Interviewer: What surface does the binder cover?

Designer: A helical face of an Inovirus Gp2 family protein from Alcaligenaceae, where nonpolar side chains lie among polar and charged ones. The structures are computed, and every verdict on binding is a prediction from a modeled score of the interface, not a measurement.

Interviewer: Here is the target's sequence: MKSHRYNPEYQAINFNTTLKALEVHPRLFVVRCDLRFPEVETLAQTDSRVITRFFASLKAKIRADLKRKEKAWRRKLSCNLNYVWVREYGDVNRKKHYHILLFLNKDVYHSLGDYLAIAGNLSSMIRQAWLSATNLNHPDFFPLVEFGRTFYLDKNSADIRFQIQGVLVIADYLAKNLTKRYGDGERSIGSSL

And the starting minibinder, our initial running best: MMSFPDFFESELPFLESYLDKLDKSNKKEYRRIMKFLDLLAVGEDAKHPTVIKLKKRIKKVLA

The two are predicted to dock like this:
């Protein structure tokens, strides 16, 4: 049943990205979020590379934040960003949007922080990365990034099996919803693999 | 909704298909999948015939 509803290649991407993330960091903070475009027409919404720019910007912001945290905490830190993204189009407005899962080192980032903040926490870093990628430099566009459920994965937890199930169920469901539309030369799924 | 054993069982055909396509020279990937099976397949799930078969296949490649 599940294999008939899901593209096996997409399930492989989700499975391997989760495993790779756990291989790199034994404790993960996983963030589901959606990346949207404004009602007004923008060049970014027709640009197939916007999602690549988003991850490049977010990686750069994480690197800078790690340097600040290393100074403040007086220890060496690492946070390898792993991710899966899927593209979908709205039924009514026909604008593309992205569903993403971010896998972060829980020892560095264990929460999104205050969603009302414009700087100084993980949620603001993610929102700033999207605004950078879309060339929208106004904080009124912060709501274009919508945060969803978060998860913890702990390789040494007795509950790791259920934690992995929770993440993969969501990732595979998001990939299923992506099969509505394609043939436009743009990828519908990608990852840090 | 779905219990973990039912979910895990539903993933096994996909894992088997993935191993069928995986180049046997890619030992690192085989080790990763073995560690994943060891992590997830505990208790009754470890006794599942497909799990036993997959682990045997991986061990043969890694031998």
């Amino acid at each position: 049943m599940k294999s008939h509803r899901y593209n096996p290649e997409y399930q492989a991407i989700n499975f391997n990205t989760t495993l790779k993330a756990l291989e790199v960091h034994p404790r993960l903070f996983v963030v589901r979020c959606d990346l949207r475009f404004p009602e007004v027409e923008t060049l970014a919404q027709t640009d197939s590379r916007v999602i690549t720019r988003f991850f490049a910007s977010l990686k750069a912001k994480i690197r800078a934040d790690l340097k600040r945290k290393e100074k403040a905490w007086r220890r060496k830190l690492s946070c390898n960003l792993n991710y899966v993204w899927v593209r979908e189009y709205g039924d009514v407005n026909r604008k593309k949007h992205y569903h993403i899962l971010l896998f972060l080192n829980k020892d560095v980032y264990h929460s999104l922080g205050d969603y009302l903040a414009i700087a100084g926490n993980l949620s603001s870093m993610i929102r700033q990365a999207w605004l950078s990628a879309t060339n929208l430099n106004h904080p009124d566009f912060f709501p274009l990034v919508e945060f969803g459920r978060t998860f913890y994965l702990d390789k040494n937890s007795a509950d790791i099996r259920f934690q992995i199930q929770g993440v993969l169920v969501i990732a595979d469901y998001l990939a299923k919803n992506l099969t509505k539309r394609y043939g436009d030369g743009e990828r519908s799924i990608g990852s840090s693999l | 909704m779905m219990s973990f054993p039912d979910f895990f069982e539903s993933e096994l055909p996909f894992l088997e298909s993935y191993l069928d396509k995986l180049d046997k020279s890619n030992k690192k990937e085989y080790r990763r999948i073995m560690k994943f099976l060891d992590l997830l397949a505990v208790g009754e799930d470890a006794k599942h015939p497909t799990v036993i078969k997959l682990k045997k296949r991986i061990k043969k490649v890694l031998a």

What happens with the binder swap Ser3→Asp?

Designer: Ser3, in the loop before helix 1, only grazes the target's Gln165. The variant ranks worse. The model cannot place it reliably on the target, so the contacts offer no explanation.

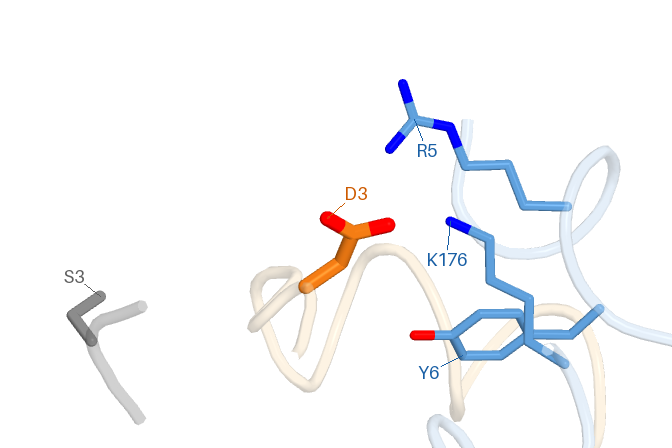
Ser3→Asp overlaid on the earlier pose near target Arg5, Tyr6 and Lys176, with the old side chain gray, the new one orange and target residues blue. Dashes in these pictures mark polar contacts in a single prediction; some don't hold up in repeat predictions, and the text doesn't count them.

Interviewer: What about Leu39→Phe?

Designer: Leu39, in the binder's helix 2, rests against the target's Ile160. Phenylalanine is inferior by the score, and its binding arrangement is uncertain. It is still nonpolar, but a rigid ring may fit poorly where a smaller, branched side chain sat.

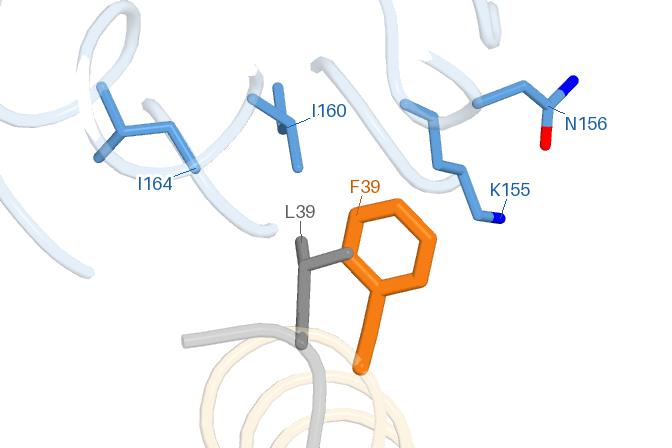
Leu39→Phe with target Lys155, Asn156, Ile160 and Ile164.

Interviewer: And Leu15→Val, in helix 1?

Designer: The binder's Leu15 touches the target's Phe15. This swap is predicted to diminish binding, and no dependable pose emerges. Valine is shorter and less comfortable in a helix, and either could matter.

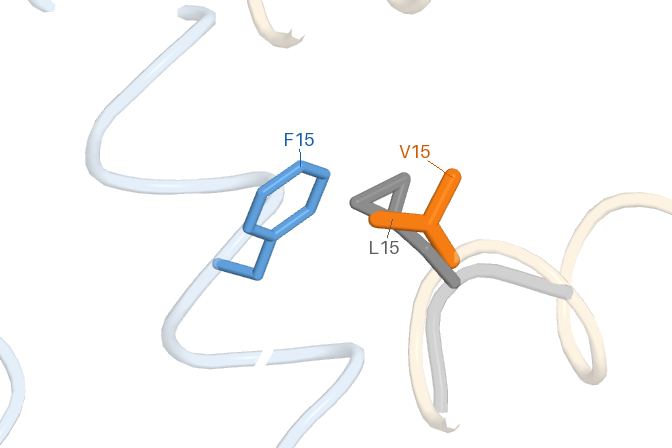
Leu15→Val overlaid on the earlier pose beside target Phe15.

Interviewer: How does Phe4→Arg fare?

Designer: Phe4, in the binder's helix 1, lies against the target's Arg161, Phe162 and Gln165. Arginine ranks worse, with its placement in doubt. It probably gives up aromatic packing while bringing a positive charge near Arg161.

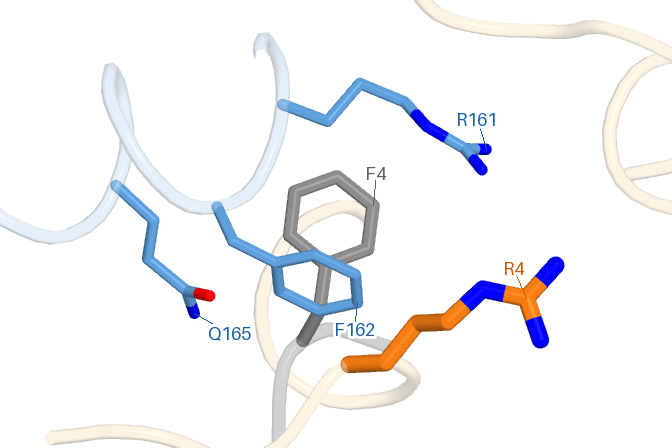
Phe4→Arg with target Arg161, Phe162 and Gln165.

Interviewer: What does Leu39→His do?

Designer: It replaces the binder's contact with target Ile160, and the result is inferior by the score. The model is unsure how this variant docks. A polar ring is plausibly a poor partner for isoleucine's hydrocarbon side chain.

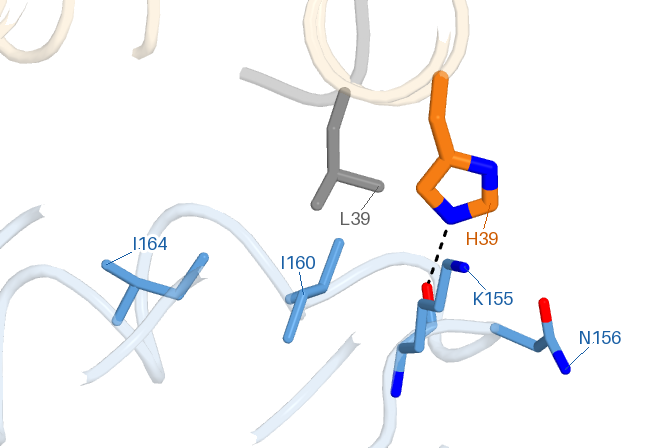
Leu39→His with target Lys155, Asn156, Ile160 and Ile164.

Interviewer: And Leu39→Asn?

Designer: Here the leucine beside target Ile160 gives way to something of similar size. The variant ranks worse and has no trustworthy pose. Size alone seems insufficient, perhaps because an amide sheds water at a cost that a nonpolar neighbor cannot repay.

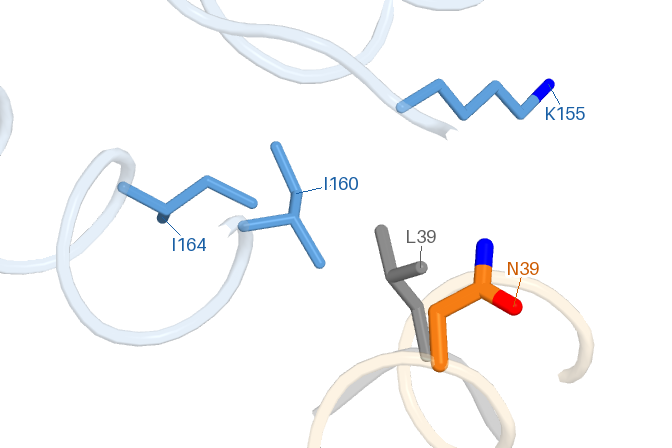
Leu39→Asn overlaid on the earlier pose near target Lys155, Ile160 and Ile164.

Interviewer: What happens with Arg32→Glu?

Designer: Arg32, in the binder's helix 2, leans on the target's Leu19 and forms a salt bridge with its Glu23. Reversing the charge is predicted to diminish binding. The complex is poorly defined, but a likely reason is that attraction to Glu23 becomes repulsion.

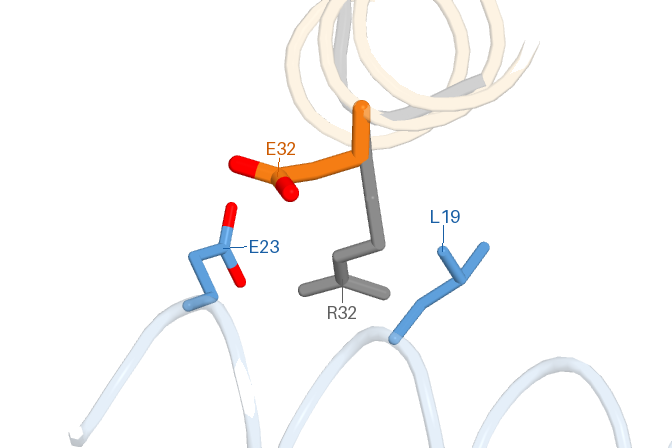
Arg32→Glu overlaid on the earlier pose near target Leu19 and Glu23.

Interviewer: What about Phe7→Thr?

Designer: Phe7, in the binder's helix 1, covers the target's Gln165, Leu168 and Val169. Threonine ranks worse, and the model finds no convincing placement. Such a small, partly polar side chain probably cannot cover that largely greasy patch.

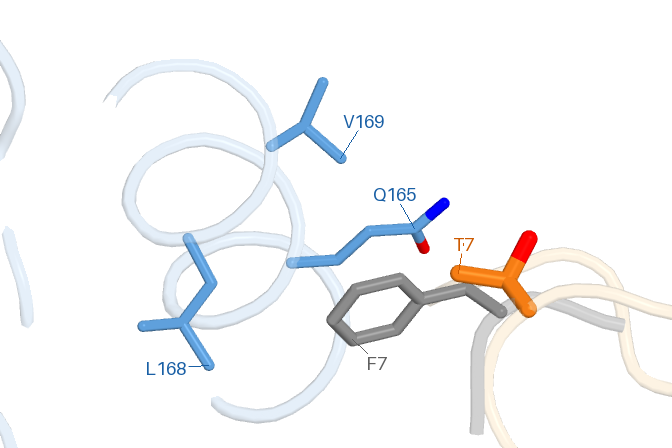
Phe7→Thr overlaid on the earlier pose near target Gln165, Leu168 and Val169.

Interviewer: And Ser3→Gln?

Designer: The binder's serine has only that faint contact with target Gln165. By the score, glutamine is inferior, and its pose is unreliable. Both an acidic and a neutral replacement lose, so charge alone is an unlikely cause. Serine may help cap the start of helix 1, though that is conjecture.

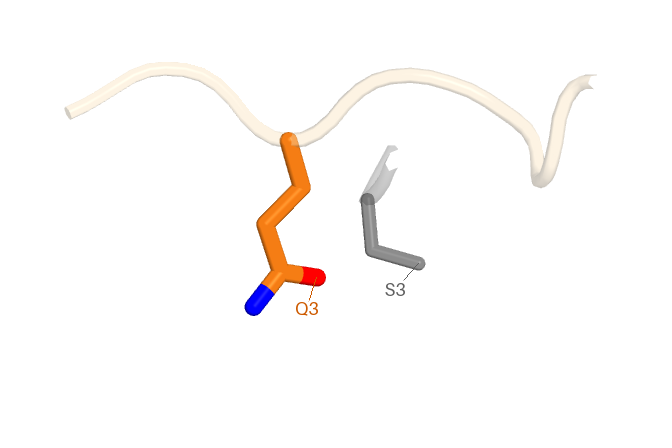
Ser3→Gln overlaid on the earlier pose, with no target residue close enough to draw.

Interviewer: How does Leu39→Glu turn out?

Designer: This puts an acid in the binder's spot against target Ile160. It ranks worse, without a credible docked structure. Pressing a charge against a nonpolar surface is probably costly. The starting design remains the running best.

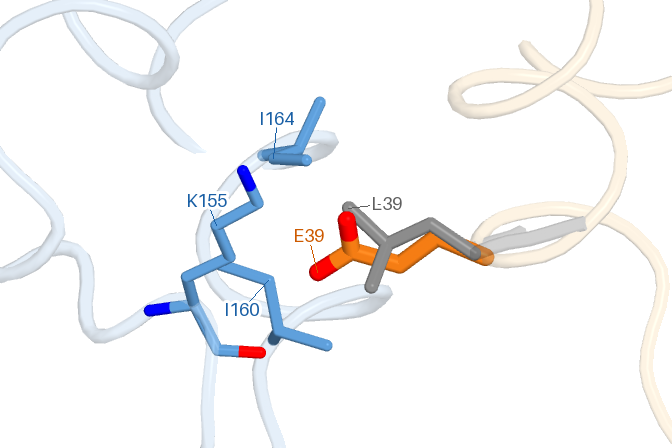
Leu39→Glu overlaid on the earlier pose near target Lys155, Ile160 and Ile164.

Interviewer: What does Glu29→Gln do?

Designer: Glu29, in the binder's helix 2, just brushes the target's Asn16. The variant is far superior by the score and becomes the running best. Gln29 donates or accepts a hydrogen bond with Asn16. That may contribute, but the swap also removes a negative charge at the edge of the interface, and this comparison cannot separate the two effects.

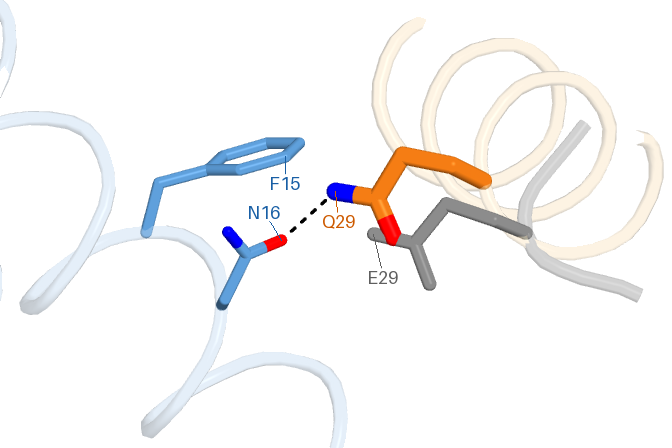
Glu29→Gln with target Phe15 and Asn16.

Interviewer: From there, what about Gln29→Ile?

Designer: That replaces the binder side chain hydrogen-bonded to target Asn16. It ranks better and is carried forward as the running best. Ile29 itself hardly reaches Asn16, but its surroundings shift. The binder's Tyr18 and Arg32 now meet the target's Phe15, Arg32 also lies against Asn16, and the binder's Leu15 loses contact with Phe15.

So the hydrogen bond from position 29 is dispensable. Losing the acid would account for both improvements, and isoleucine may also help its neighbors settle around Phe15.

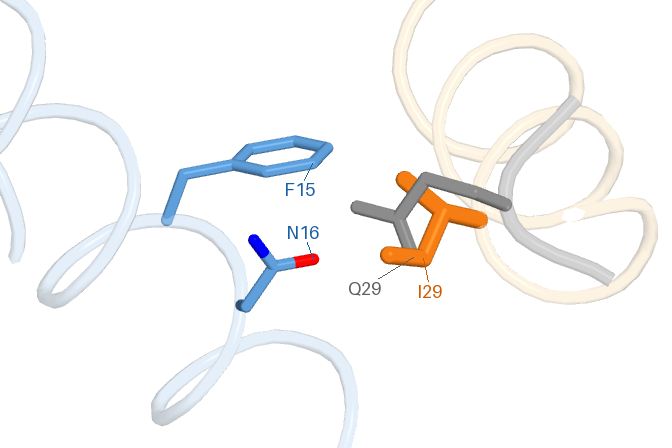
Gln29→Ile with target Phe15 and Asn16.

Interviewer: How does Met2→Tyr fare on that background?

Designer: Met2, in the binder's opening loop, makes a backbone hydrogen bond to the target's Gln165. The swap is predicted to diminish binding sharply. Tyr2 lies against Gln165 and Val169, but that hydrogen bond is gone.

Elsewhere, the binder's Leu15 regains target Phe15, while its Leu40 gains a backbone hydrogen bond and its Asp45 a salt bridge, both with target Arg161. Meanwhile, binder Tyr18 leaves Phe15 and binder Leu39 leaves target Ile164. The ring may nudge the whole binder into a poorer fit, despite the new contacts.

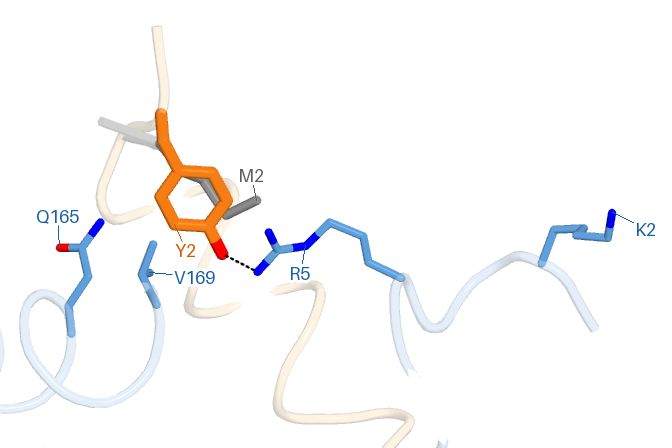
Met2→Tyr with target Lys2, Arg5, Gln165 and Val169.

Interviewer: And Phe36→Lys?

Designer: In the running best, Phe36 of helix 2 nestles among the target's Phe15, Leu19 and Leu168. Lysine ranks far worse, and the model cannot settle on a pose. It would presumably bury a charge in the nonpolar center of the site, where a ring bridged two target helices.

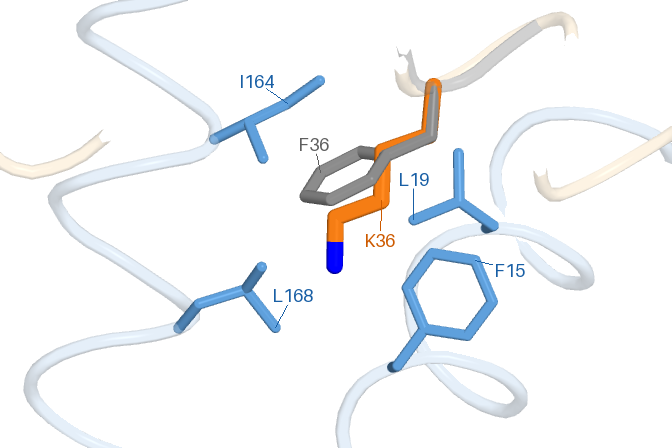
Phe36→Lys overlaid on the earlier pose near target Phe15, Leu19, Ile164 and Leu168.

Interviewer: What happens with Arg32→Tyr?

Designer: The binder's Arg32 now runs along the target's Phe15, Asn16, Leu19 and Lys20, hydrogen-bonding to Asn16 and pairing with Glu23. Tyrosine is far inferior by the score, with no reliable placement. It can offer surface and a hydrogen bond, but it lacks the charge and flexibility that seem to suit this spot.

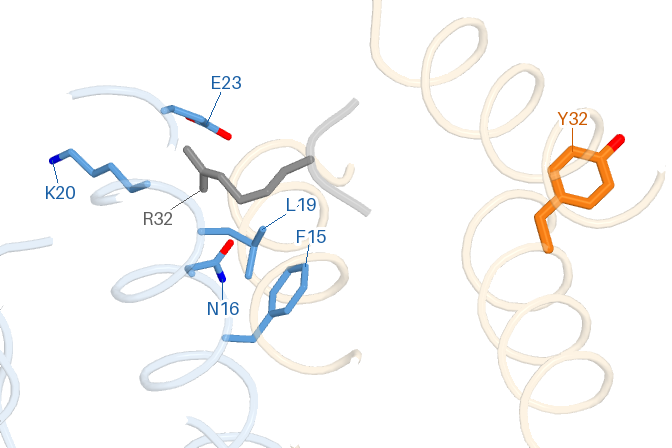
Arg32→Tyr overlaid on the earlier pose near target Phe15, Asn16, Leu19, Lys20 and Glu23.

Interviewer: What about Leu39→Glu, now with Ile29 present?

Designer: In this background, the binder's Leu39 touches both Ile160 and Ile164 of the target. The variant ranks far worse than the running best, and its pose is doubtful. A carboxylate appears as unwelcome beside these isoleucines as it was before.

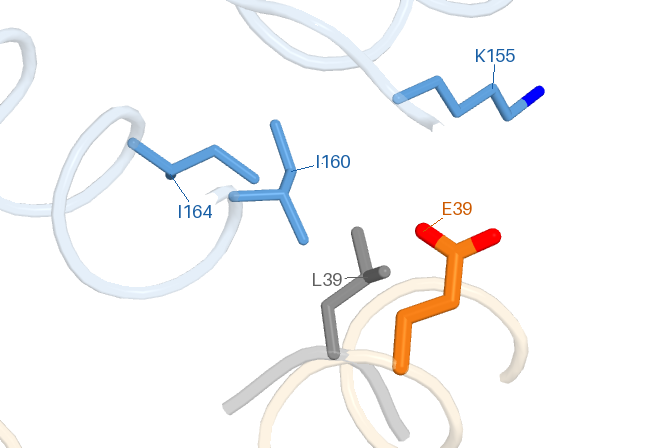
Leu39→Glu with target Lys155, Ile160 and Ile164.

Interviewer: And Arg32→Leu?

Designer: This replaces the binder arginine that spans the target from Phe15 to Glu23. Predicted binding is greatly diminished, and no firm arrangement emerges. Leucine might keep some nonpolar contact, but it can make neither the hydrogen bond to Asn16 nor the salt bridge. Every replacement tried here lacks arginine's positive charge and long reach, so either or both may matter.

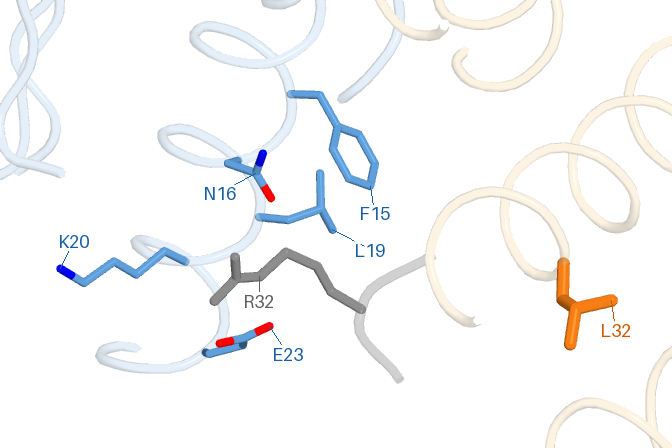
Arg32→Leu overlaid on the earlier pose near target Phe15, Asn16, Leu19, Lys20 and Glu23.

Interviewer: Which design comes out best overall?

Designer: The one whose only change from the start is Glu29→Ile, reached through glutamine. It ranks far better than the starting design, and its interface is predicted with confidence. Its sequence is: MMSFPDFFESELPFLESYLDKLDKSNKKIYRRIMKFLDLLAVGEDAKHPTVIKLKKRIKKVLA

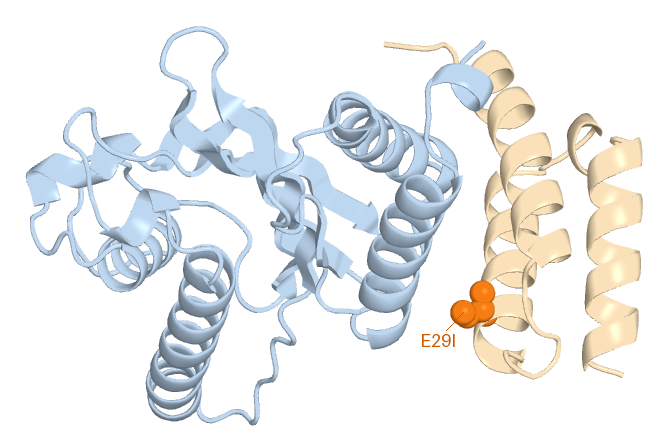
The final complex, with the target pale blue, the binder pale orange and the changed side chain, Ile29, as orange spheres.

Interviewer: What does this target want from a binder?

Designer: The predictions favor nonpolar coverage across its two helices. On the binder, that means Phe36 against the target's Phe15, Leu19 and Leu168, Phe7 over Leu168 and Val169, and Phe4 beside Arg161 and Phe162. Binder position 39 favors leucine against the target's Ile160 and Ile164, over aromatic, polar or acidic alternatives. The binder's Phe14 and Tyr18 also cover target Phe15, though neither is varied here.

At the rim, the predictions favor binder Arg32, reaching the target's Asn16 and Glu23, and an uncharged residue at binder position 29, with isoleucine ahead of glutamine. They also favor keeping the binder's Met2, Ser3 and Leu15. What they disfavor is charge in the nonpolar patches, a smaller side chain at position 7 or 15, an acid at 29, and extra contacts that come at the expense of the existing fit.